# Reviewing a minibinder against Clostridium shikimate kinase

The binder covers a mostly helical surface of Clostridium shikimate kinase, where a phenylalanine and several leucines form a hydrophobic patch bordered by polar and charged side chains. The structures and binding effects described here all come from computation, and none has been measured.

Target sequence: MKKRGVLLIGMPGAGKTTIGRELSKVLKMNFLDMDEFIERSTGKEIKELFAQGEEVFRDLESKSCELLSTLKNVVISSGGGIVTREENMGNFKEFITVFINRPLDLIMEDIDTEGRPLLWDGKERLTNLYRDRIDLYKKHSDIEIINDGTTKEAIREIVEAISELGLQEKE

Starting binder, 63 residues: DFRKLLILAVISFLQIQEILGEKDKISDEQMDNFFESVMGDSPDYDEMKKEFKKIVKEALKEQ

Predicted starting complex, target first:
Amino acid sequence: MKKRGVLLIGMPGAGKTTIGRELSKVLKMNFLDMDEFIERSTGKEIKELFAQGEEVFRDLESKSCELLSTLKNVVISSGGGIVTREENMGNFKEFITVFINRPLDLIMEDIDTEGRPLLWDGKERLTNLYRDRIDLYKKHSDIEIINDGTTKEAIREIVEAISELGLQEKE
Amino acid sequence: DFRKLLILAVISFLQIQEILGEKDKISDEQMDNFFESVMGDSPDYDEMKKEFKKIVKEALKEQ
């Protein structure tokens, strides 16, 4: 693969971390969860960082994008808000960006709203996030997959799509 | 070039702590975790980690 790595984007609860961890094993790449990276680097939980202000978290996220986009041979799972700043996505031009599109109703069944400070009324807030962000996820992705089945199915679809991009580049 | 990445890692780590405004609360564990995430593939891992932590600590004293 001629790109530096793979970046996974999508809604909160789309399965990015679970899929990313297994995908990295299949691709023989390192794995990094951006929210975990921020937590371990700051010594604070994501909810604590949001409590200091959403812009504080977005600034940390943008700094993380500047650094992590320089790495190679890595699968990165991102937070759902990465796409809200164009500069974040611009940093990842040398990555294959995959939109993990999990149907909203499945996300709602799975999501723990207590760990997500923006989701006090979880269904309405999640619907609004989806409406506001769906076009951004599509705009910034090279590959889109529908995650409505098993993790193994999602990984197979991603691997097949990456292989197809490689064949097109050879042409 | 891991040398260039080391410099970037130091700068990025300090900028992250500056955003928080909590430079006096930085632990060895935070530095270790950050270094491992960014430079885990470094060929001279232990030596590079020592240098990273030294530069960060020196930079914090000058502020």

The binder's first helix lies along target L60, K63, L67 and L71. Its second helix covers target F37 and reaches R40, S41 and T42, while its loops meet target K44 and N30. Each candidate is made from the incumbent, the best design so far, and compared with it.

## 1. Q to E at position 15

Binder Q15, in the first helix, rests against target K63 and hydrogen-bonds to it. With glutamate here, predicted affinity is about the same, and the starting design remains the incumbent. E15 forms a salt bridge with K63, apparently an even trade, perhaps because an exposed charge pair gains little over contact with water.

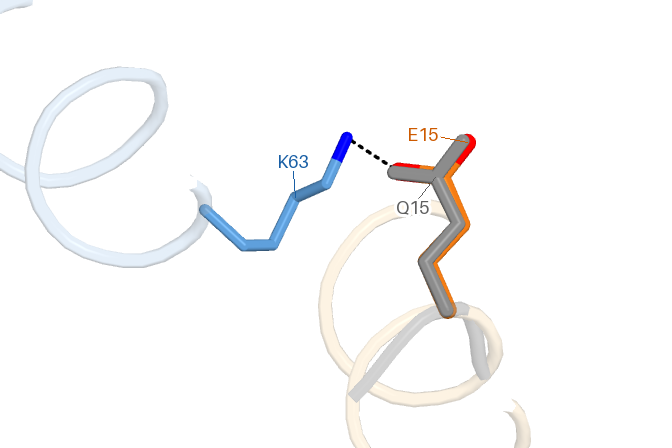
Q to E at position 15 beside target K63, with the old side chain gray, the new one orange and the target blue. Dashes in these pictures mark polar contacts in a single prediction; the text counts only contacts that most of the models share.

## 2. L to V at position 5, Q to L at position 15

Both changes fall in the first helix, where L5 touches target L71 and Q15 bonds to target K63. The candidate is expected to be a much weaker binder and is dropped. It cannot be placed reliably on the target, so its contacts are unknown. A shorter reach at 5 or a missing hydrogen bond at 15 could contribute.

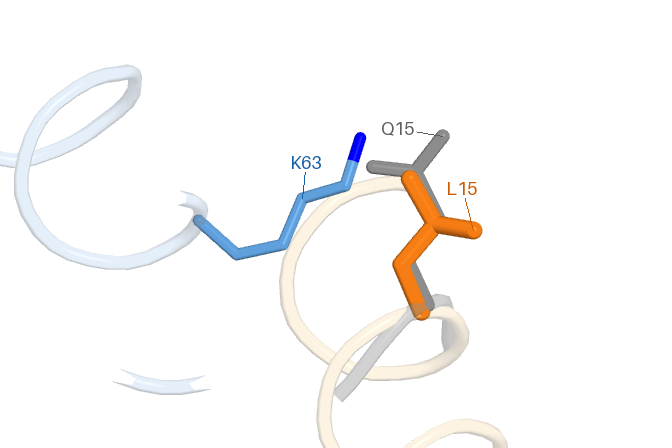
Q to L at position 15 near target K63, with the candidate laid onto the earlier design's pose.

## 3. L to F at position 8

Binder L8, in the first helix, lies against target L67 and T70. Phenylalanine leaves predicted affinity essentially level and is not kept. The ring reaches target F37, L67, L68 and L71, and binder F13 and I16 gain contacts, but binder L5 leaves target L71 and binder N33 leaves target R40. The gains and losses may cancel.

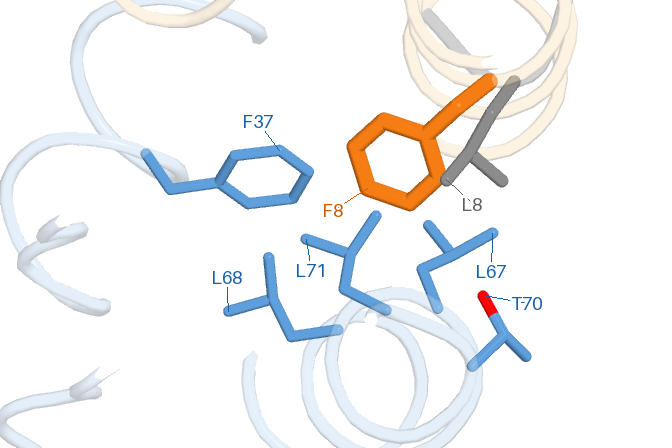
L to F at position 8 among target F37, L67, L68, T70 and L71, with the old binder laid onto the new pose.

## 4. Q to T at position 30, S to M at position 37

In the second helix, Q30 hydrogen-bonds to the backbone of target S41 and T42, and S37 touches target F37. Predicted affinity is higher, and this candidate becomes the incumbent. T30 sits against target S41 and T42 without those hydrogen bonds, while M37 spreads across target E36, F37 and R40. Flexible methionine plausibly suits the aromatic ring and the carbon stems of its charged neighbors, though neither change is tested alone.

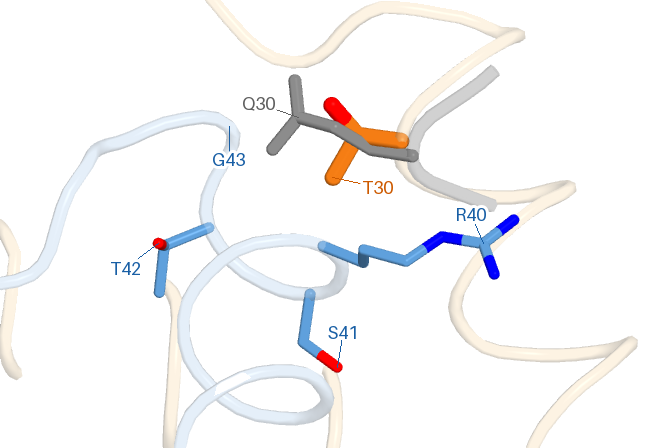
Q to T at position 30 beside target R40, S41, T42 and G43.

## 5. S to W at position 12, M to V at position 37

S12 in the first helix touches target L67, and M37 in the second spans target E36, F37 and R40. The pair gives far lower predicted affinity, so the incumbent stays. W12 meets target F37, K63, S64 and L67, and V37 meets only R40 and S41. The first helix also loses contacts with target T70, L71 and the S41 backbone. Tryptophan may wedge that helix out of place, and valine may be too short to replace methionine.

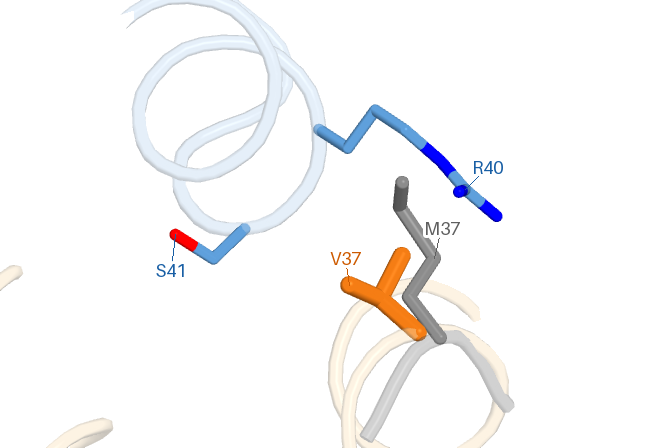
M to V at position 37 near target R40 and S41, with the old binder laid onto the new pose.

## 6. F to R at position 2, E to L at position 22

F2, early in the first helix, has no lasting target contact, while loop residue E22 forms a salt bridge with target K44. A much weaker binder is expected, and neither change is kept. R2 stays off the target, L22 leans on K44, and binder L20 gains target L49 and L60. The lost charge pair may matter, as may an effect of arginine on the binder's own fold.

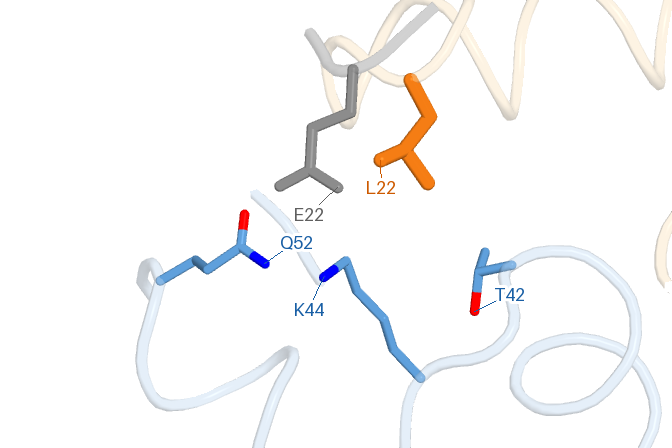
E to L at position 22 with target T42, K44 and Q52.

## 7. N to G at position 33

Binder N33, in the second helix, lies against target R40 and hydrogen-bonds to it. The glycine version is expected to be a stronger binder and becomes the incumbent, carrying T30 and M37 with it. G33 hardly reaches R40, and glycine usually destabilizes helices, so its own contacts do not explain the gain. It may leave room for R40, which forms a salt bridge with binder E36 in this design.

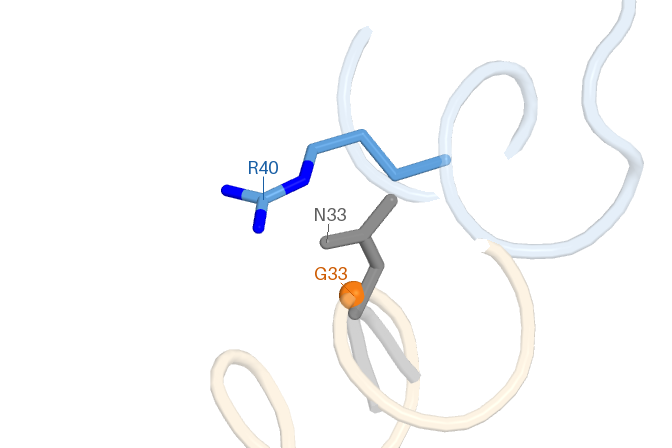
N to G at position 33 beside target R40.

## 8. A to I at position 59

A59 sits in the binder's third helix and makes no regular contact with the target. Predicted affinity hardly moves, and alanine stays. I59 is also outside the interface, which probably explains the indifference, although binder I16 picks up a contact with target F37.

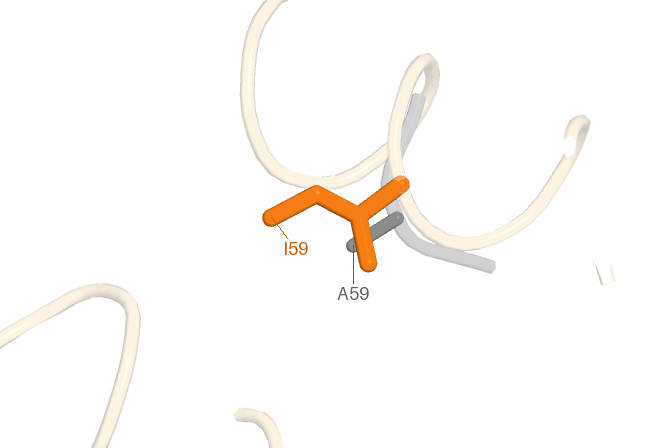
A to I at position 59, with no target residue near enough to draw.

## 9. Q to E at position 15, S to D at position 42

Binder Q15 bonds to target K63, while binder S42 lies in a loop off the interface. Predicted affinity is far lower, and the candidate is set aside. E15 again pairs with K63 but also sits near the like charge of target E66. D42 finds no partner, and binder L5, V38 and D41 lose target L71, L67 and N30, respectively. E15 alone is neutral in candidate 1, which casts suspicion on D42 or the combination, though the incumbent has since changed.

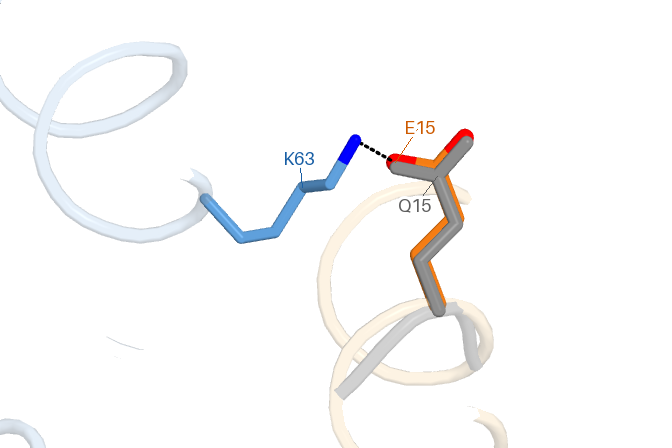
Q to E at position 15 next to target K63.

## 10. T to Y at position 30, G to D at position 33

In the second helix, T30 contacts target S41 and T42, and G33 only grazes target R40. This candidate is expected to be a weaker binder, so the incumbent holds. Y30 shifts to target T42 and G43, and D33 lies against R40. Binder E36 loses its salt bridge to R40, and binder M37 loses target L32 and E36. The larger side chains may disturb the fit of their neighbors.

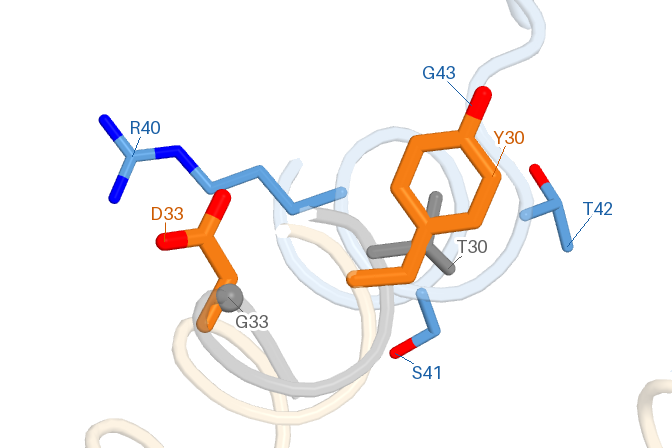
T to Y at position 30 and G to D at position 33, with target R40, S41, T42 and G43.

## 11. S to V at position 12, L to Q at position 20

Along the first helix, S12 touches target L67, and L20 touches target T42 and K44. The changes bring much lower predicted affinity and are discarded. V12 keeps L67, while Q20 keeps only T42. A polar amide may replace leucine poorly, and branched valine may fit awkwardly at 12, but the effects cannot be separated.

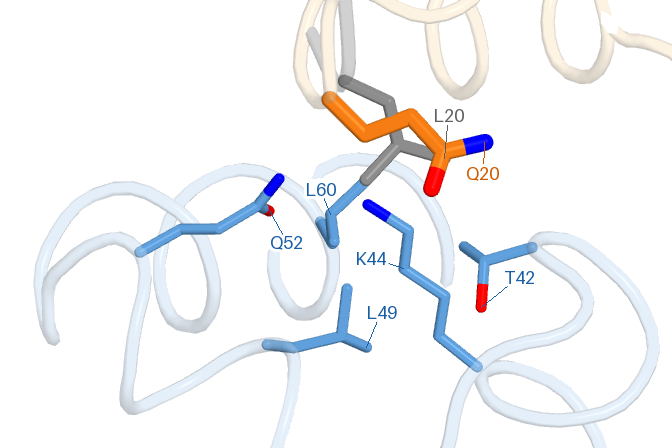
L to Q at position 20 among target T42, K44, L49, Q52 and L60.

## 12. D to G at position 24

D24 lies in the loop between the binder's first two helices, with no persistent target contact. With glycine, predicted affinity is lower, and aspartate is retained. G24 has no partner either, and a new contact between binder I16 and target S41 does not explain the loss. A more flexible loop may hold the helices less firmly.

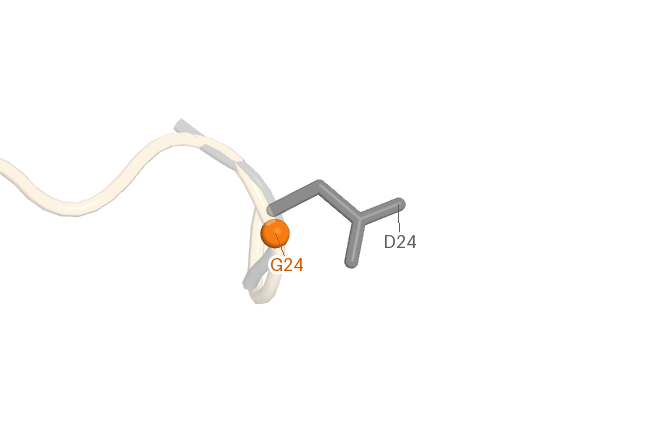
D to G at position 24, with no target residue close enough to show.

## 13. F to W at position 13, I to V at position 16

In the middle of the first helix, F13 brushes target S41, and I16 rests on target L60 and K63. The result is expected to be a far weaker binder and is not adopted. No dependable bound arrangement emerges. Extra bulk at 13 or reduced hydrophobic coverage at 16 might unseat the helix.

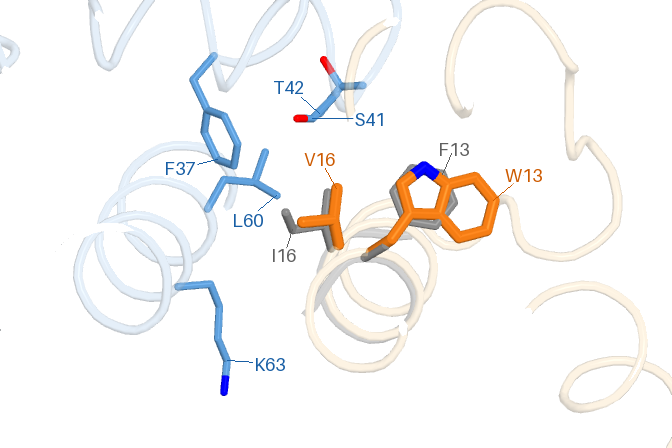
I to V at position 16 and F to W at position 13, with target F37, S41, T42, L60 and K63.

## 14. E to W at position 22, F to L at position 34

Binder loop residue E22 pairs with target K44, and F34 in the second helix contacts target F37, S41 and L67. Predicted affinity is much lower, leaving the incumbent in place. The candidate's position on the target is too uncertain to read contacts from. A bulky ring in the loop and altered packing at 34 are both possible causes.

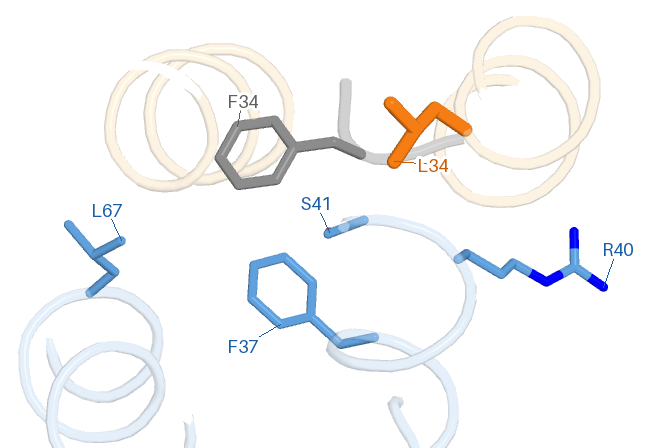
F to L at position 34 with target F37, R40, S41 and L67.

## 15. D to S at position 1, D to G at position 41

D1, at the binder's tip, has no stable target contact, while D41, in the loop after the second helix, hydrogen-bonds to target N30. A weaker binder is expected, and both aspartates stay. Neither new residue engages the target. Losing the N30 bond or loosening the loop is a plausible cause, though position 1 cannot be excluded.

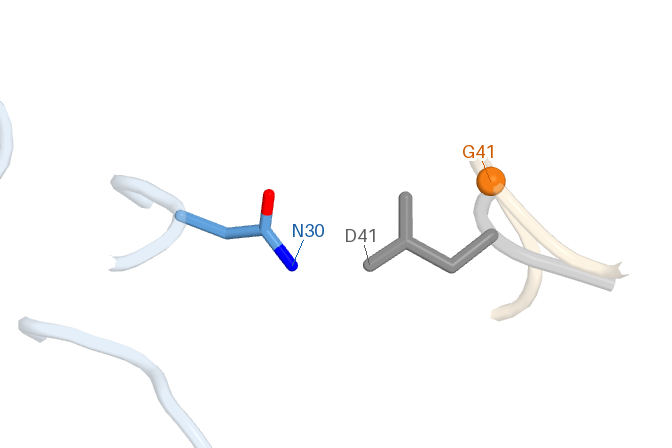
D to G at position 41 near target N30.

## 16. D to G at position 24, M to H at position 37

Binder D24 sits in its loop off the interface, while M37 in the second helix covers target L32, E36, F37 and R40. Predicted affinity is far lower, and the pair is rejected. G24 stays clear of the target, and H37 keeps L32, F37 and R40 but loses E36. G24 alone costs less in candidate 12, suggesting that the more rigid, polar histidine adds a penalty.

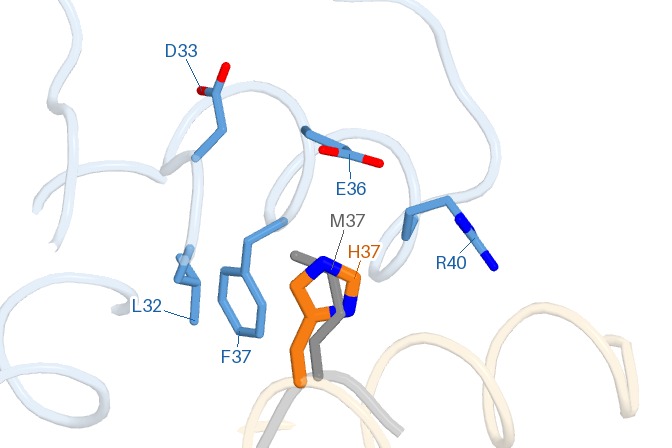
M to H at position 37 among target L32, D33, E36, F37 and R40.

## 17. D to N at position 41

Binder loop residue D41 hydrogen-bonds to target N30. The asparagine version is expected to bind about equally well, and the incumbent is unchanged. N41 preserves the bond, suggesting that hydrogen bonding matters more here than negative charge.

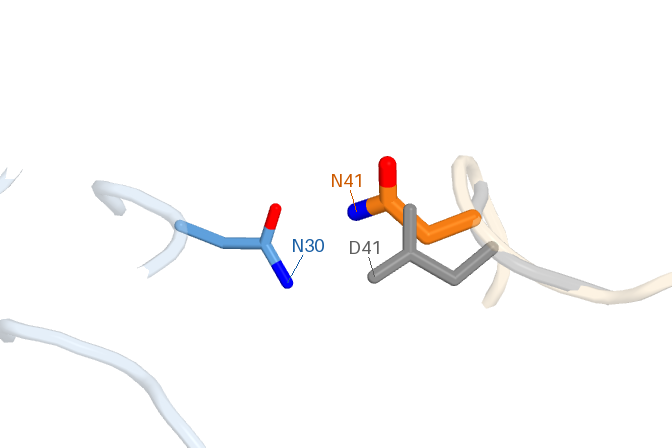
D to N at position 41 beside target N30.

## 18. E to Q at position 22, F to S at position 34

Binder E22 reaches target K44 from its loop, and F34 in the second helix touches target F37, S41 and L67. Predicted affinity is roughly unchanged, and neither change is carried forward. Q22 hydrogen-bonds to the backbone of target T42, and S34 to target S41. Binder I16 gains target F37, while binder Q15 loses its bond to target K63. The new contacts may compensate for the missing ring and salt bridge.

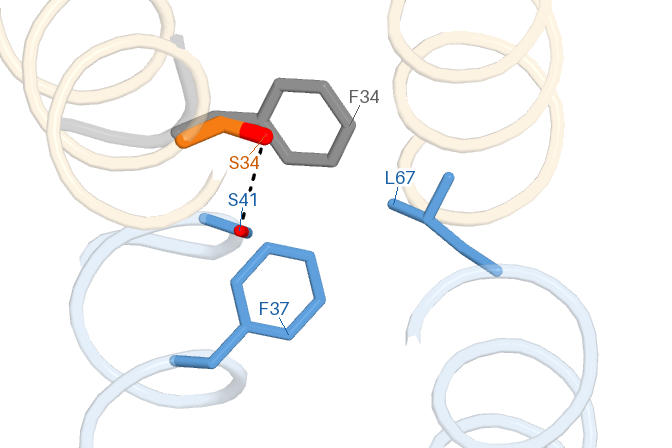
F to S at position 34 with target F37, S41 and L67.

## The resulting design and what the target favors

The best design overall is candidate 7. It has higher predicted affinity than the start and a confidently modelled interface, and it carries Q to T at position 30, N to G at position 33 and S to M at position 37.

Final sequence: DFRKLLILAVISFLQIQEILGEKDKISDETMDGFFEMVMGDSPDYDEMKKEFKKIVKEALKEQ

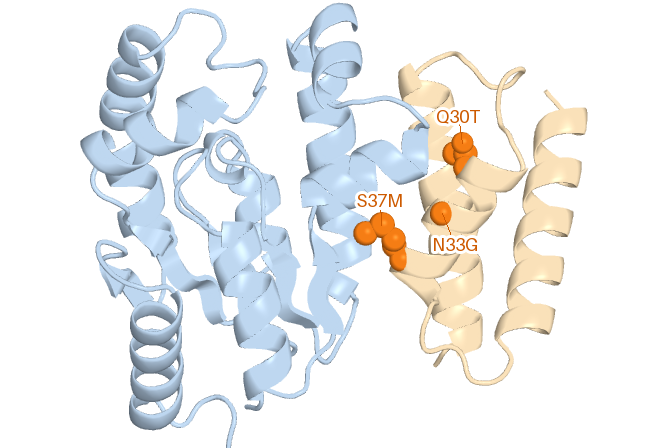
The whole final complex, with the target pale blue, the binder pale orange and the side chains that differ from the start as orange spheres.

On the binder's second helix, the predictions favor compact threonine at 30 against target S41 and T42, glycine at 33 near target R40, and a long, flexible hydrophobic side chain at 37 across target L32, E36, F37 and R40. Only the glycine's benefit is isolated. Binder E36 pairs with target R40, and binder V38 covers target F37 and L67.

On the first helix, the favored pattern keeps hydrophobic L5, I16, I19 and L20, a small serine at 12, and a polar partner for target K63 at 15. The loops do best with aspartate rather than glycine at 24 and with aspartate or asparagine at 41 to bond to target N30. Binder E22 and F34 contribute contacts but can be replaced together by polar residues that find new hydrogen bonds.

The predictions argue against glycine in the loops, valine or histidine at 37, hydrophobic residues at 22, and added bulk at 12, 13, 30 or 33. Most of these cautions come from paired changes, so they apply more firmly to the combinations tried than to any single residue.